Side-chain swaps in a minibinder against a fungal cytochrome b5 domain

Target, a fungal cytochrome b5 heme-binding domain-containing protein: MLWQTYTPAELSRFDGSSEQDKRILMGVQGRVFDVTASAGFYGPGGPYENFAGRDASRGLALQSFDADVLTPTDQPLDTLQDLTQAQKENLQGWLEMYANKYTECGEIRNPPLK

Starting binder, 69 residues: MSEEKKRKIREEALKRAKKLDEEMAKAIAELRAKTDDKREIGQLAFKYGQKLRQLFAEARKLLEEVDKQ

The two are predicted to dock like this:
Amino acid sequence: MLWQTYTPAELSRFDGSSEQDKRILMGVQGRVFDVTASAGFYGPGGPYENFAGRDASRGLALQSFDADVLTPTDQPLDTLQDLTQAQKENLQGWLEMYANKYTECGEIRNPPLK
Amino acid sequence: MSEEKKRKIREEALKRAKKLDEEMAKAIAELRAKTDDKREIGQLAFKYGQKLRQLFAEARKLLEEVDKQ
Repeated sequence: MLWQTYTPAELSRFDGSSEQDKRILMGVQGRVFDVTASAGFYGPGGPYENFAGRDASRGLALQSFDADVLTPTDQPLDTLQDLTQAQKENLQGWLEMYANKYTECGEIRNPPLK
Repeated sequence: MSEEKKRKIREEALKRAKKLDEEMAKAIAELRAKTDDKREIGQLAFKYGQKLRQLFAEARKLLEEVDKQ
């Protein structure tokens, strides 16, 4: 898979639900990981499905799958500036796991301003 | 030489991670047979995620020891 830059809206298409593209991508702290090999967990109906195609950073930092903690894909990326030190460390531990277990295939960035 | 040691460390960690994924899948299936509570299932998934994090943190420490040599 080629390295690509994704906006939140572009990333959201890769949630495992497309008939034409079954890839599942996930953003963690600006980095994008291909989690397709774990489709049973991230795909539709799986325990992690809310993270599929999303910036999962706040959910991982807070250890919440609640959809309310995820920034809508038509809004700027969560700045995470309000995380406590413990939550930042928790997020770094998750990032390390993703970087070791999955292929990194891009970055997620806000779209250019007009 | 040190690249071979690092490769073996990463391979063993990935092998153990696959076993944990299998354990998690079985545990989630058993829990879903007893409950539809998505929060409870998600909490179990996070518990296994913590085991994966510990596994890769241990691998990182081993990789760091190789780099000191």

The site combined a loop-rich region of the target with an adjoining helix. The binder's first helix lay against target Phe41, Gly45, Pro47 and Tyr48 and reached Lys101. Its second helix ran from target Tyr48 and the Gln63 to Phe65 loop along the helix bearing Asn90, Trp94, Glu96, Met97 and Asn100.

All structures and effects on binding described here were computed, and none was measured. Each variant was compared with the parent sequence, meaning the best design up to that point, which was kept unless a variant improved on it.

Glutamate in place of binder Arg32, together with lysine in place of Phe46, was predicted to be very harmful. The variant could not be placed reliably on the target. In the parent, Arg32 donated a hydrogen bond to the backbone of target Gly45, and Phe46 nestled against target Gln63, Ser64, Phe65 and Trp94. Glutamate lacks that donor and lysine brings charge to an aromatic patch, so either swap could have been responsible.

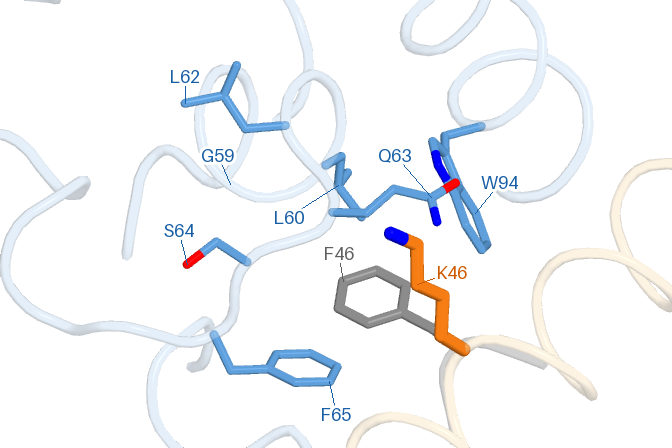
Lysine in place of Phe46, laid onto the parent's pose near target Gln63, Phe65 and Trp94, with the old side chain gray, the new one orange and target residues blue. The close-ups each come from a single predicted structure, whose polar contacts are dashed; some don't hold up in repeat predictions, and the text doesn't count them.

With phenylalanine in place of binder Arg32, the modelled interaction got weaker. The ring only grazed target Gly45 and could not replace the hydrogen bond. A new salt bridge from binder Lys38 to target Glu49 and contact between binder Ile41 and target Pro47 did not compensate, suggesting that this stretch of backbone suited a polar partner.

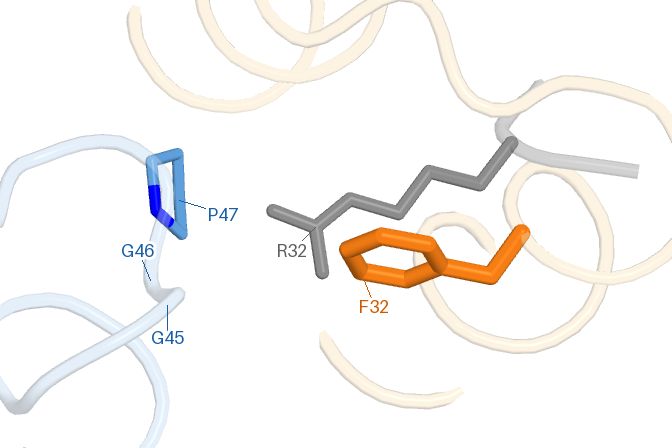
Phenylalanine in place of Arg32, beside target Gly45, Gly46 and Pro47.

Glutamine in place of binder Arg53 and methionine in place of Phe56 were together expected to reduce affinity sharply. No dependable binding pose emerged. Arg53 had hydrogen-bonded to the side chain and backbone of target Asn90 while lying over Gly93, Trp94 and Met97, and Phe56 had covered target Met97, Asn100 and Lys101. Both swaps altered the fit along one target helix, and their effects could not be separated.

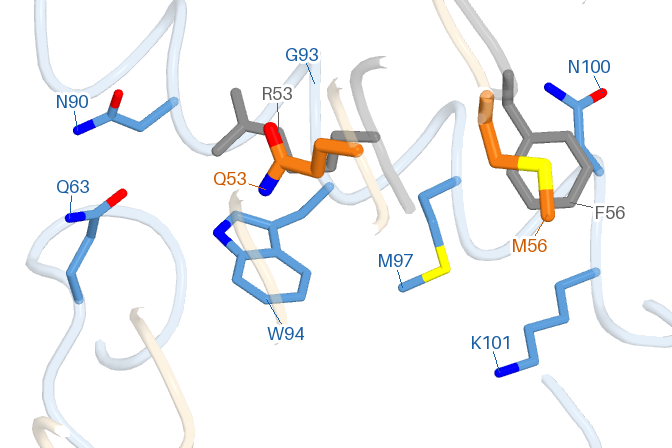
Glutamine in place of Arg53 and methionine in place of Phe56, near target Asn90, Trp94, Met97 and Lys101.

Histidine in place of binder Phe46 made the modelled interaction much weaker. It still touched target Gln63, Phe65 and Trp94 and even hydrogen-bonded to Gln63, but contact with Ser64 disappeared, as did that between binder Ile28 and target Pro47. A smaller, more polar ring was probably a poor substitute among these aromatic side chains.

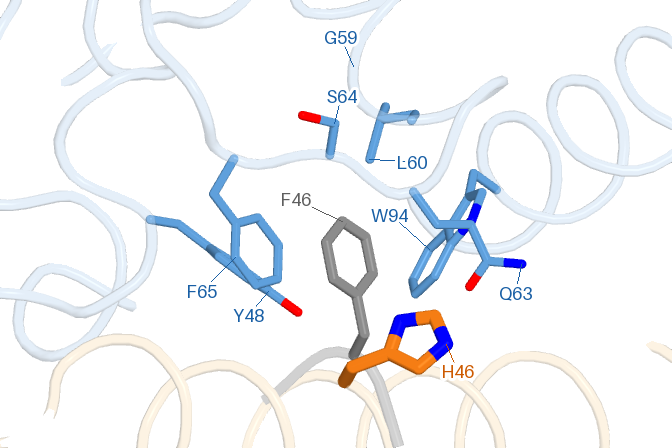
Histidine in place of Phe46, among target Gln63, Ser64, Phe65 and Trp94.

A variant with isoleucine in place of binder Met24 and leucine in place of Arg53 was predicted to be severely harmful. Its position on the target was uncertain. Met24 had rested on target Phe41 and Tyr48, where a branched side chain might fit less easily, and leucine could not reproduce the hydrogen bonds to target Asn90. Neither swap could be singled out as the cause.

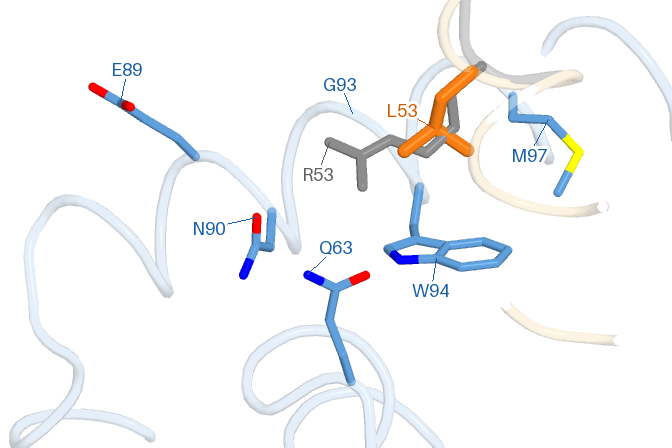
Leucine in place of Arg53, near target Asn90, Gly93, Trp94 and Met97.

Leucine in place of binder Phe56 was expected to reduce affinity. Where the ring had covered target Met97, Asn100 and Lys101, leucine only brushed Met97 and Asn100. Binder Arg53 lost its bond to the target Asn90 backbone, and Arg60 packed less against target Glu96. Some packing appeared elsewhere, including binder Leu52 against target Lys101, but leucine seemed too small for this surface.

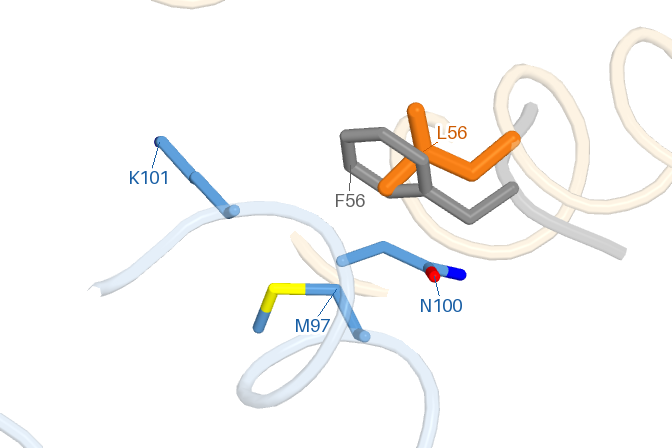
Leucine in place of Phe56, facing target Met97, Asn100 and Lys101.

The modelled interaction also got weaker with glutamate in place of binder Asp21. Glutamate kept the contact with target Phe41 and the salt bridge to Lys101, and added a hydrogen bond to Ser38. The contacts did not explain the decline, although a longer, more flexible side chain may cost more to hold in position.

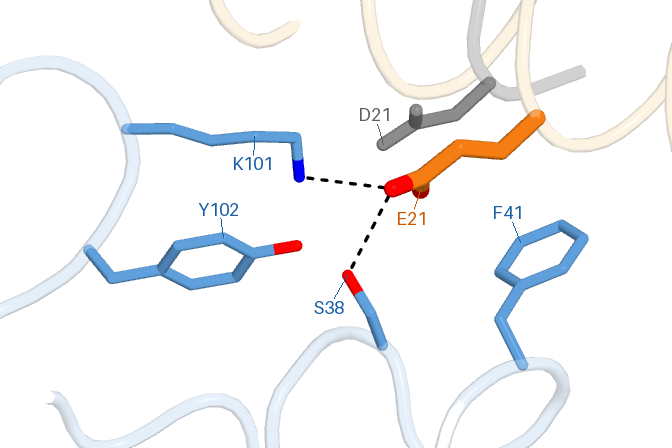
Glutamate in place of Asp21, near target Ser38, Phe41 and Lys101.

Proline in place of binder Phe46, combined with asparagine in place of Gln50, was predicted to be highly harmful. No credible complex was obtained. The swaps removed the ring beside target Phe65 and Trp94 and shortened the side chain that had hydrogen-bonded to target Gln63. Proline also tends to disrupt helices, though its share of the damage was not isolated.

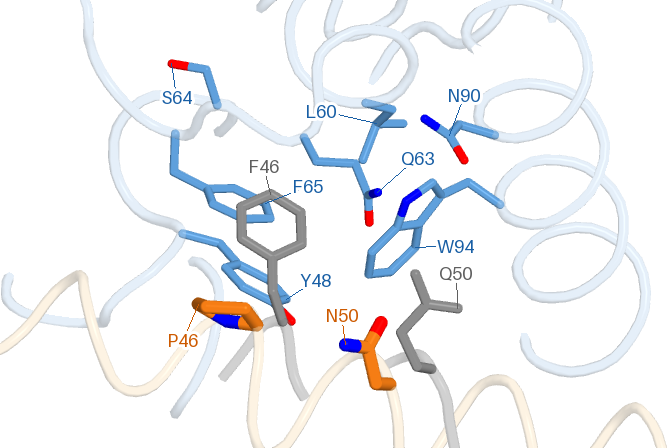
Proline in place of Phe46 and asparagine in place of Gln50, near target Gln63, Phe65 and Trp94.

Threonine in place of binder Asp21 was expected to reduce affinity greatly. The binder no longer had a well-defined pose. Aspartate had leaned on target Phe41 and paired with Lys101, and neutral threonine cannot form that salt bridge. Given the milder decline with glutamate, the negative charge appeared important.

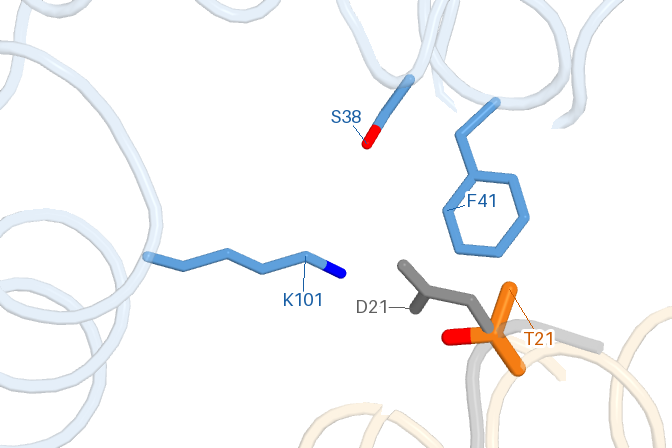
Threonine in place of Asp21, beside target Ser38, Phe41 and Lys101.

Pairing glutamate in place of binder Asp21 with glycine in place of Gln50 made the modelled interaction weaker. Glutamate again bonded to target Ser38 and Lys101 but no longer rested on Phe41. Glycine gave up the bond to target Gln63 and scarcely reached Trp94, while binder Phe56 lost contact with target Met97. Since glutamate alone had been unfavorable, glycine's contribution was unclear.

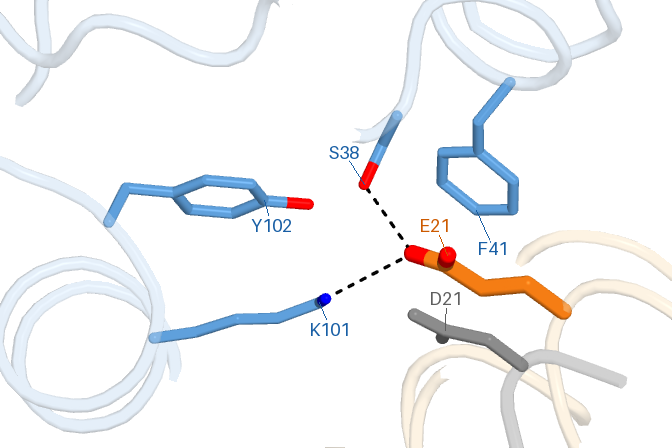
Glutamate in place of Asp21, with target Ser38, Phe41, Lys101 and Tyr102.

Glutamine in place of binder Ala59 was predicted to be helpful. Alanine had made no consistent contact with the target, whereas the longer amide hydrogen-bonded to target Asn100. Amides can both donate and accept hydrogen bonds, and this pairing probably extended the interface without disturbing it. The variant became the parent sequence.

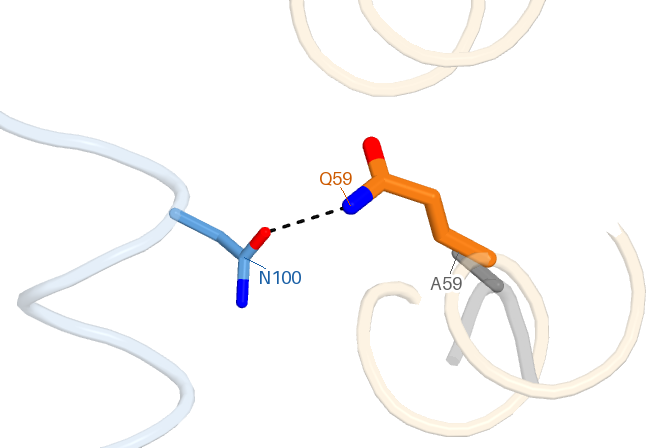
Glutamine in place of Ala59, next to target Asn100.

Serine in place of binder Gln50 was predicted to be harmless, with little change either way. The hydrogen bond to target Gln63 was lost, and serine made only glancing contact with Trp94. That bond apparently contributed little, perhaps because water could satisfy the same groups. The parent kept Gln50.

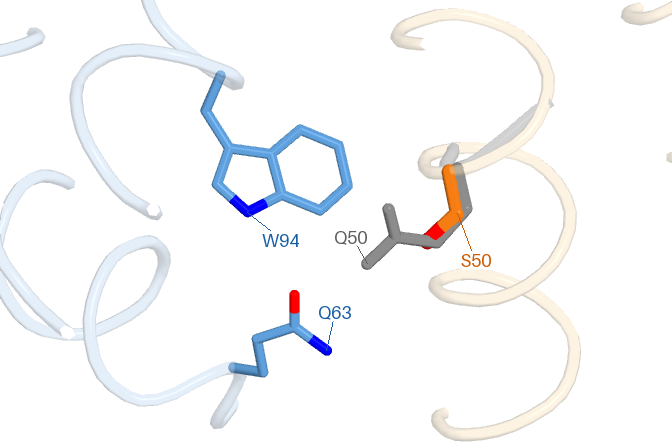
Serine in place of Gln50, near target Gln63 and Trp94.

Tyrosine in place of binder Ile28, along with tryptophan in place of Phe56, was expected to reduce affinity. Tyrosine kept the contact with target Pro47, added Gly46 and hydrogen-bonded to the Gly45 backbone. Tryptophan covered target Met97, Asn100 and Lys101, as phenylalanine had. Binder Met24 and Ile41 also gained contact with target Pro47. These contacts offered no explanation for the decline, and neither larger ring was tested alone.

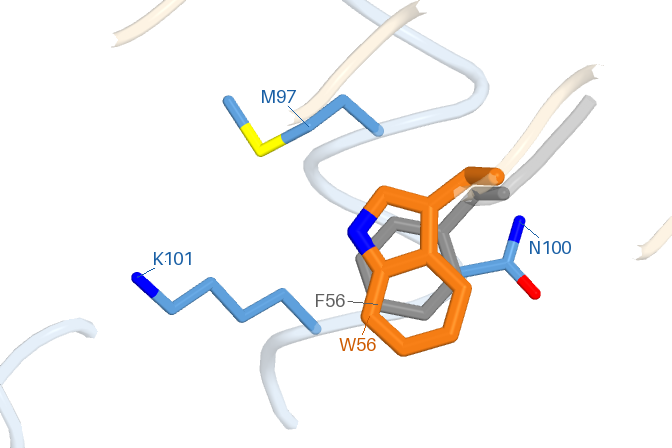
Tryptophan in place of Phe56, against target Met97, Asn100 and Lys101.

With glutamate in place of binder Met24, the modelled interaction got stronger. Glutamate retained the contact with target Phe41 and added a hydrogen bond to target Tyr48, while binder Ala45 lost its backbone bond to that tyrosine. A carbon stem beside one ring and a polar tip beside the other's hydroxyl plausibly suited this spot. The swap joined Gln59 in the parent sequence.

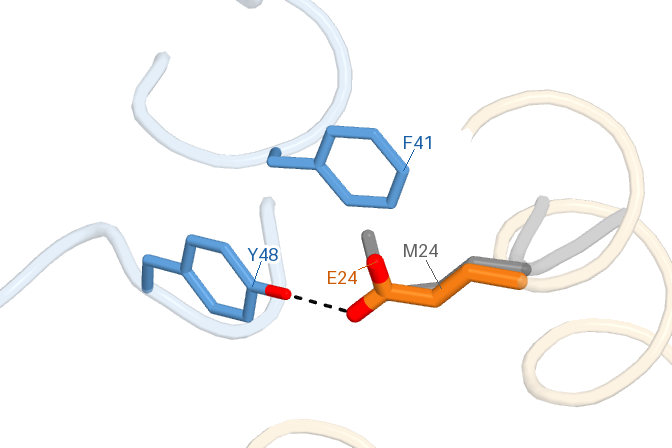
Glutamate in place of Met24, beside target Phe41 and Tyr48.

Asparagine in place of binder Asp21 and glutamate in place of Arg39 were together predicted to be very harmful. The binder could not be positioned with any certainty. In the parent, Asp21 formed a salt bridge with target Lys101 and Arg39 with target Asp66. One swap neutralized a charge and the other reversed one, so either or both may have unsettled the complex.

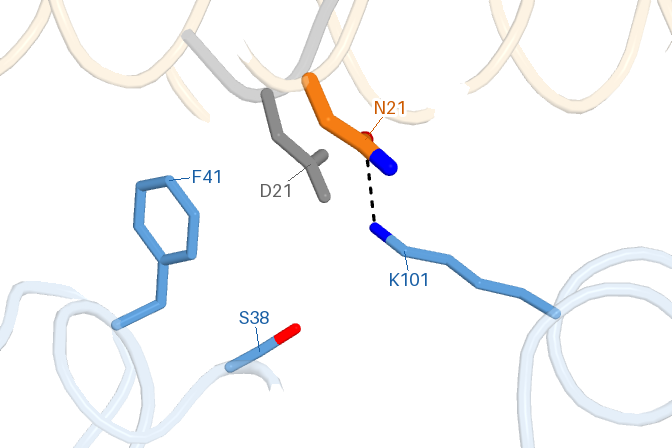
Asparagine in place of Asp21, near target Ser38, Phe41 and Lys101.

Threonine in place of binder Phe46, with asparagine in place of Gln50, left the modelled interaction far weaker. Threonine hardly reached target Tyr48 and Phe65, and asparagine only skimmed Gln63 and Trp94. Binder Ala45 regained its backbone bond to target Tyr48. Because serine had been tolerated at position 50, the missing Phe46 ring was the likelier cause.

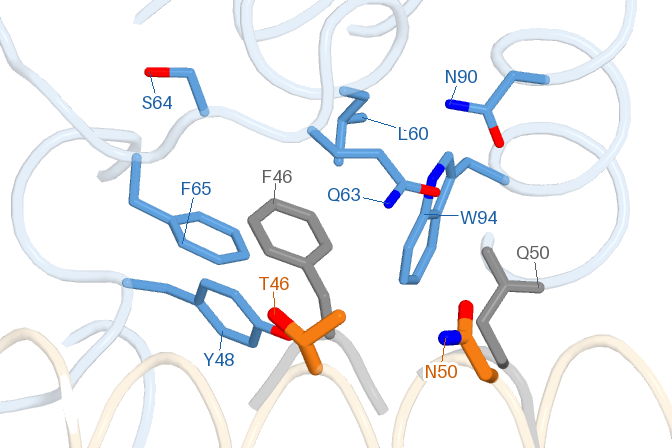
Threonine in place of Phe46 and asparagine in place of Gln50, near target Tyr48, Gln63, Phe65 and Trp94.

Serine in place of binder Ala17 and valine in place of Arg53 were jointly expected to enhance affinity. Alanine had lacked a stable partner, whereas serine lay against target Lys101 and hydrogen-bonded to it. Valine kept contact with target Gly93 and Trp94 but gave up Asn90 and Met97. Binder Ala45 touched target Pro47 and regained its bond to Tyr48, Glu24 lost its bond to that tyrosine, and Phe46 reached target Phe51. Neither swap could be credited alone, but arginine's bonds to Asn90 were evidently dispensable in this setting. Both swaps were carried forward.

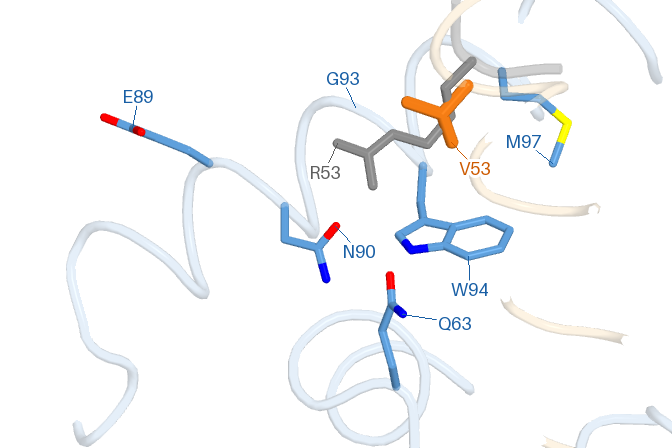
Valine in place of Arg53, near target Asn90, Gly93, Trp94 and Met97.

That variant was the best overall, carrying Ser17, Glu24, Val53 and Gln59. Its interface was modelled with confidence, and its predicted binding was far stronger than that of the starting design.

Final binder: MSEEKKRKIREEALKRSKKLDEEEAKAIAELRAKTDDKREIGQLAFKYGQKLVQLFAEQRKLLEEVDKQ

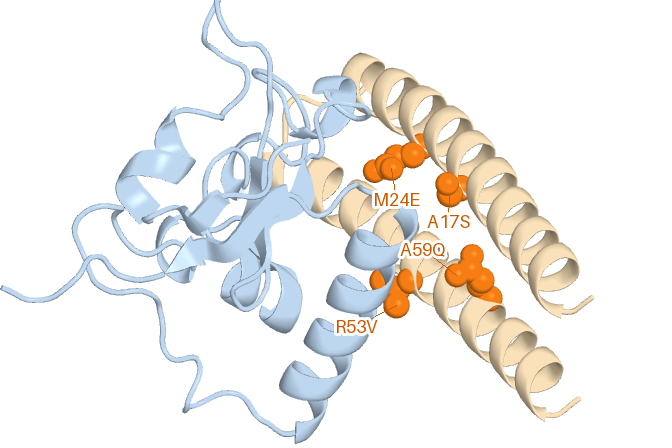
The final complex, with the target pale blue, the binder pale orange and the side chains that differ from the start as orange spheres.

For this target, the predictions favored phenylalanine at binder position 46, against target Phe65 and Trp94, and at position 56, across target Met97, Asn100 and Lys101. They favored a short acidic side chain at position 21 to meet target Lys101, and arginine at position 32 to reach the Gly45 backbone. Arg39 and Arg60 complemented target Asp66 and Glu96, although neither was tested alone.

Around these positions, the predictions favored glutamine at 59 beside target Asn100, glutamate at 24 beside target Phe41 and Tyr48, and serine at 17 combined with valine at 53. Position 50 accepted either glutamine or serine. They argued against smaller or polar replacements for the two phenylalanines, neutralizing or lengthening Asp21, an aromatic ring at 32, and enlarging positions 28 and 56 together. Extra contacts alone did not reliably make the modelled interaction stronger.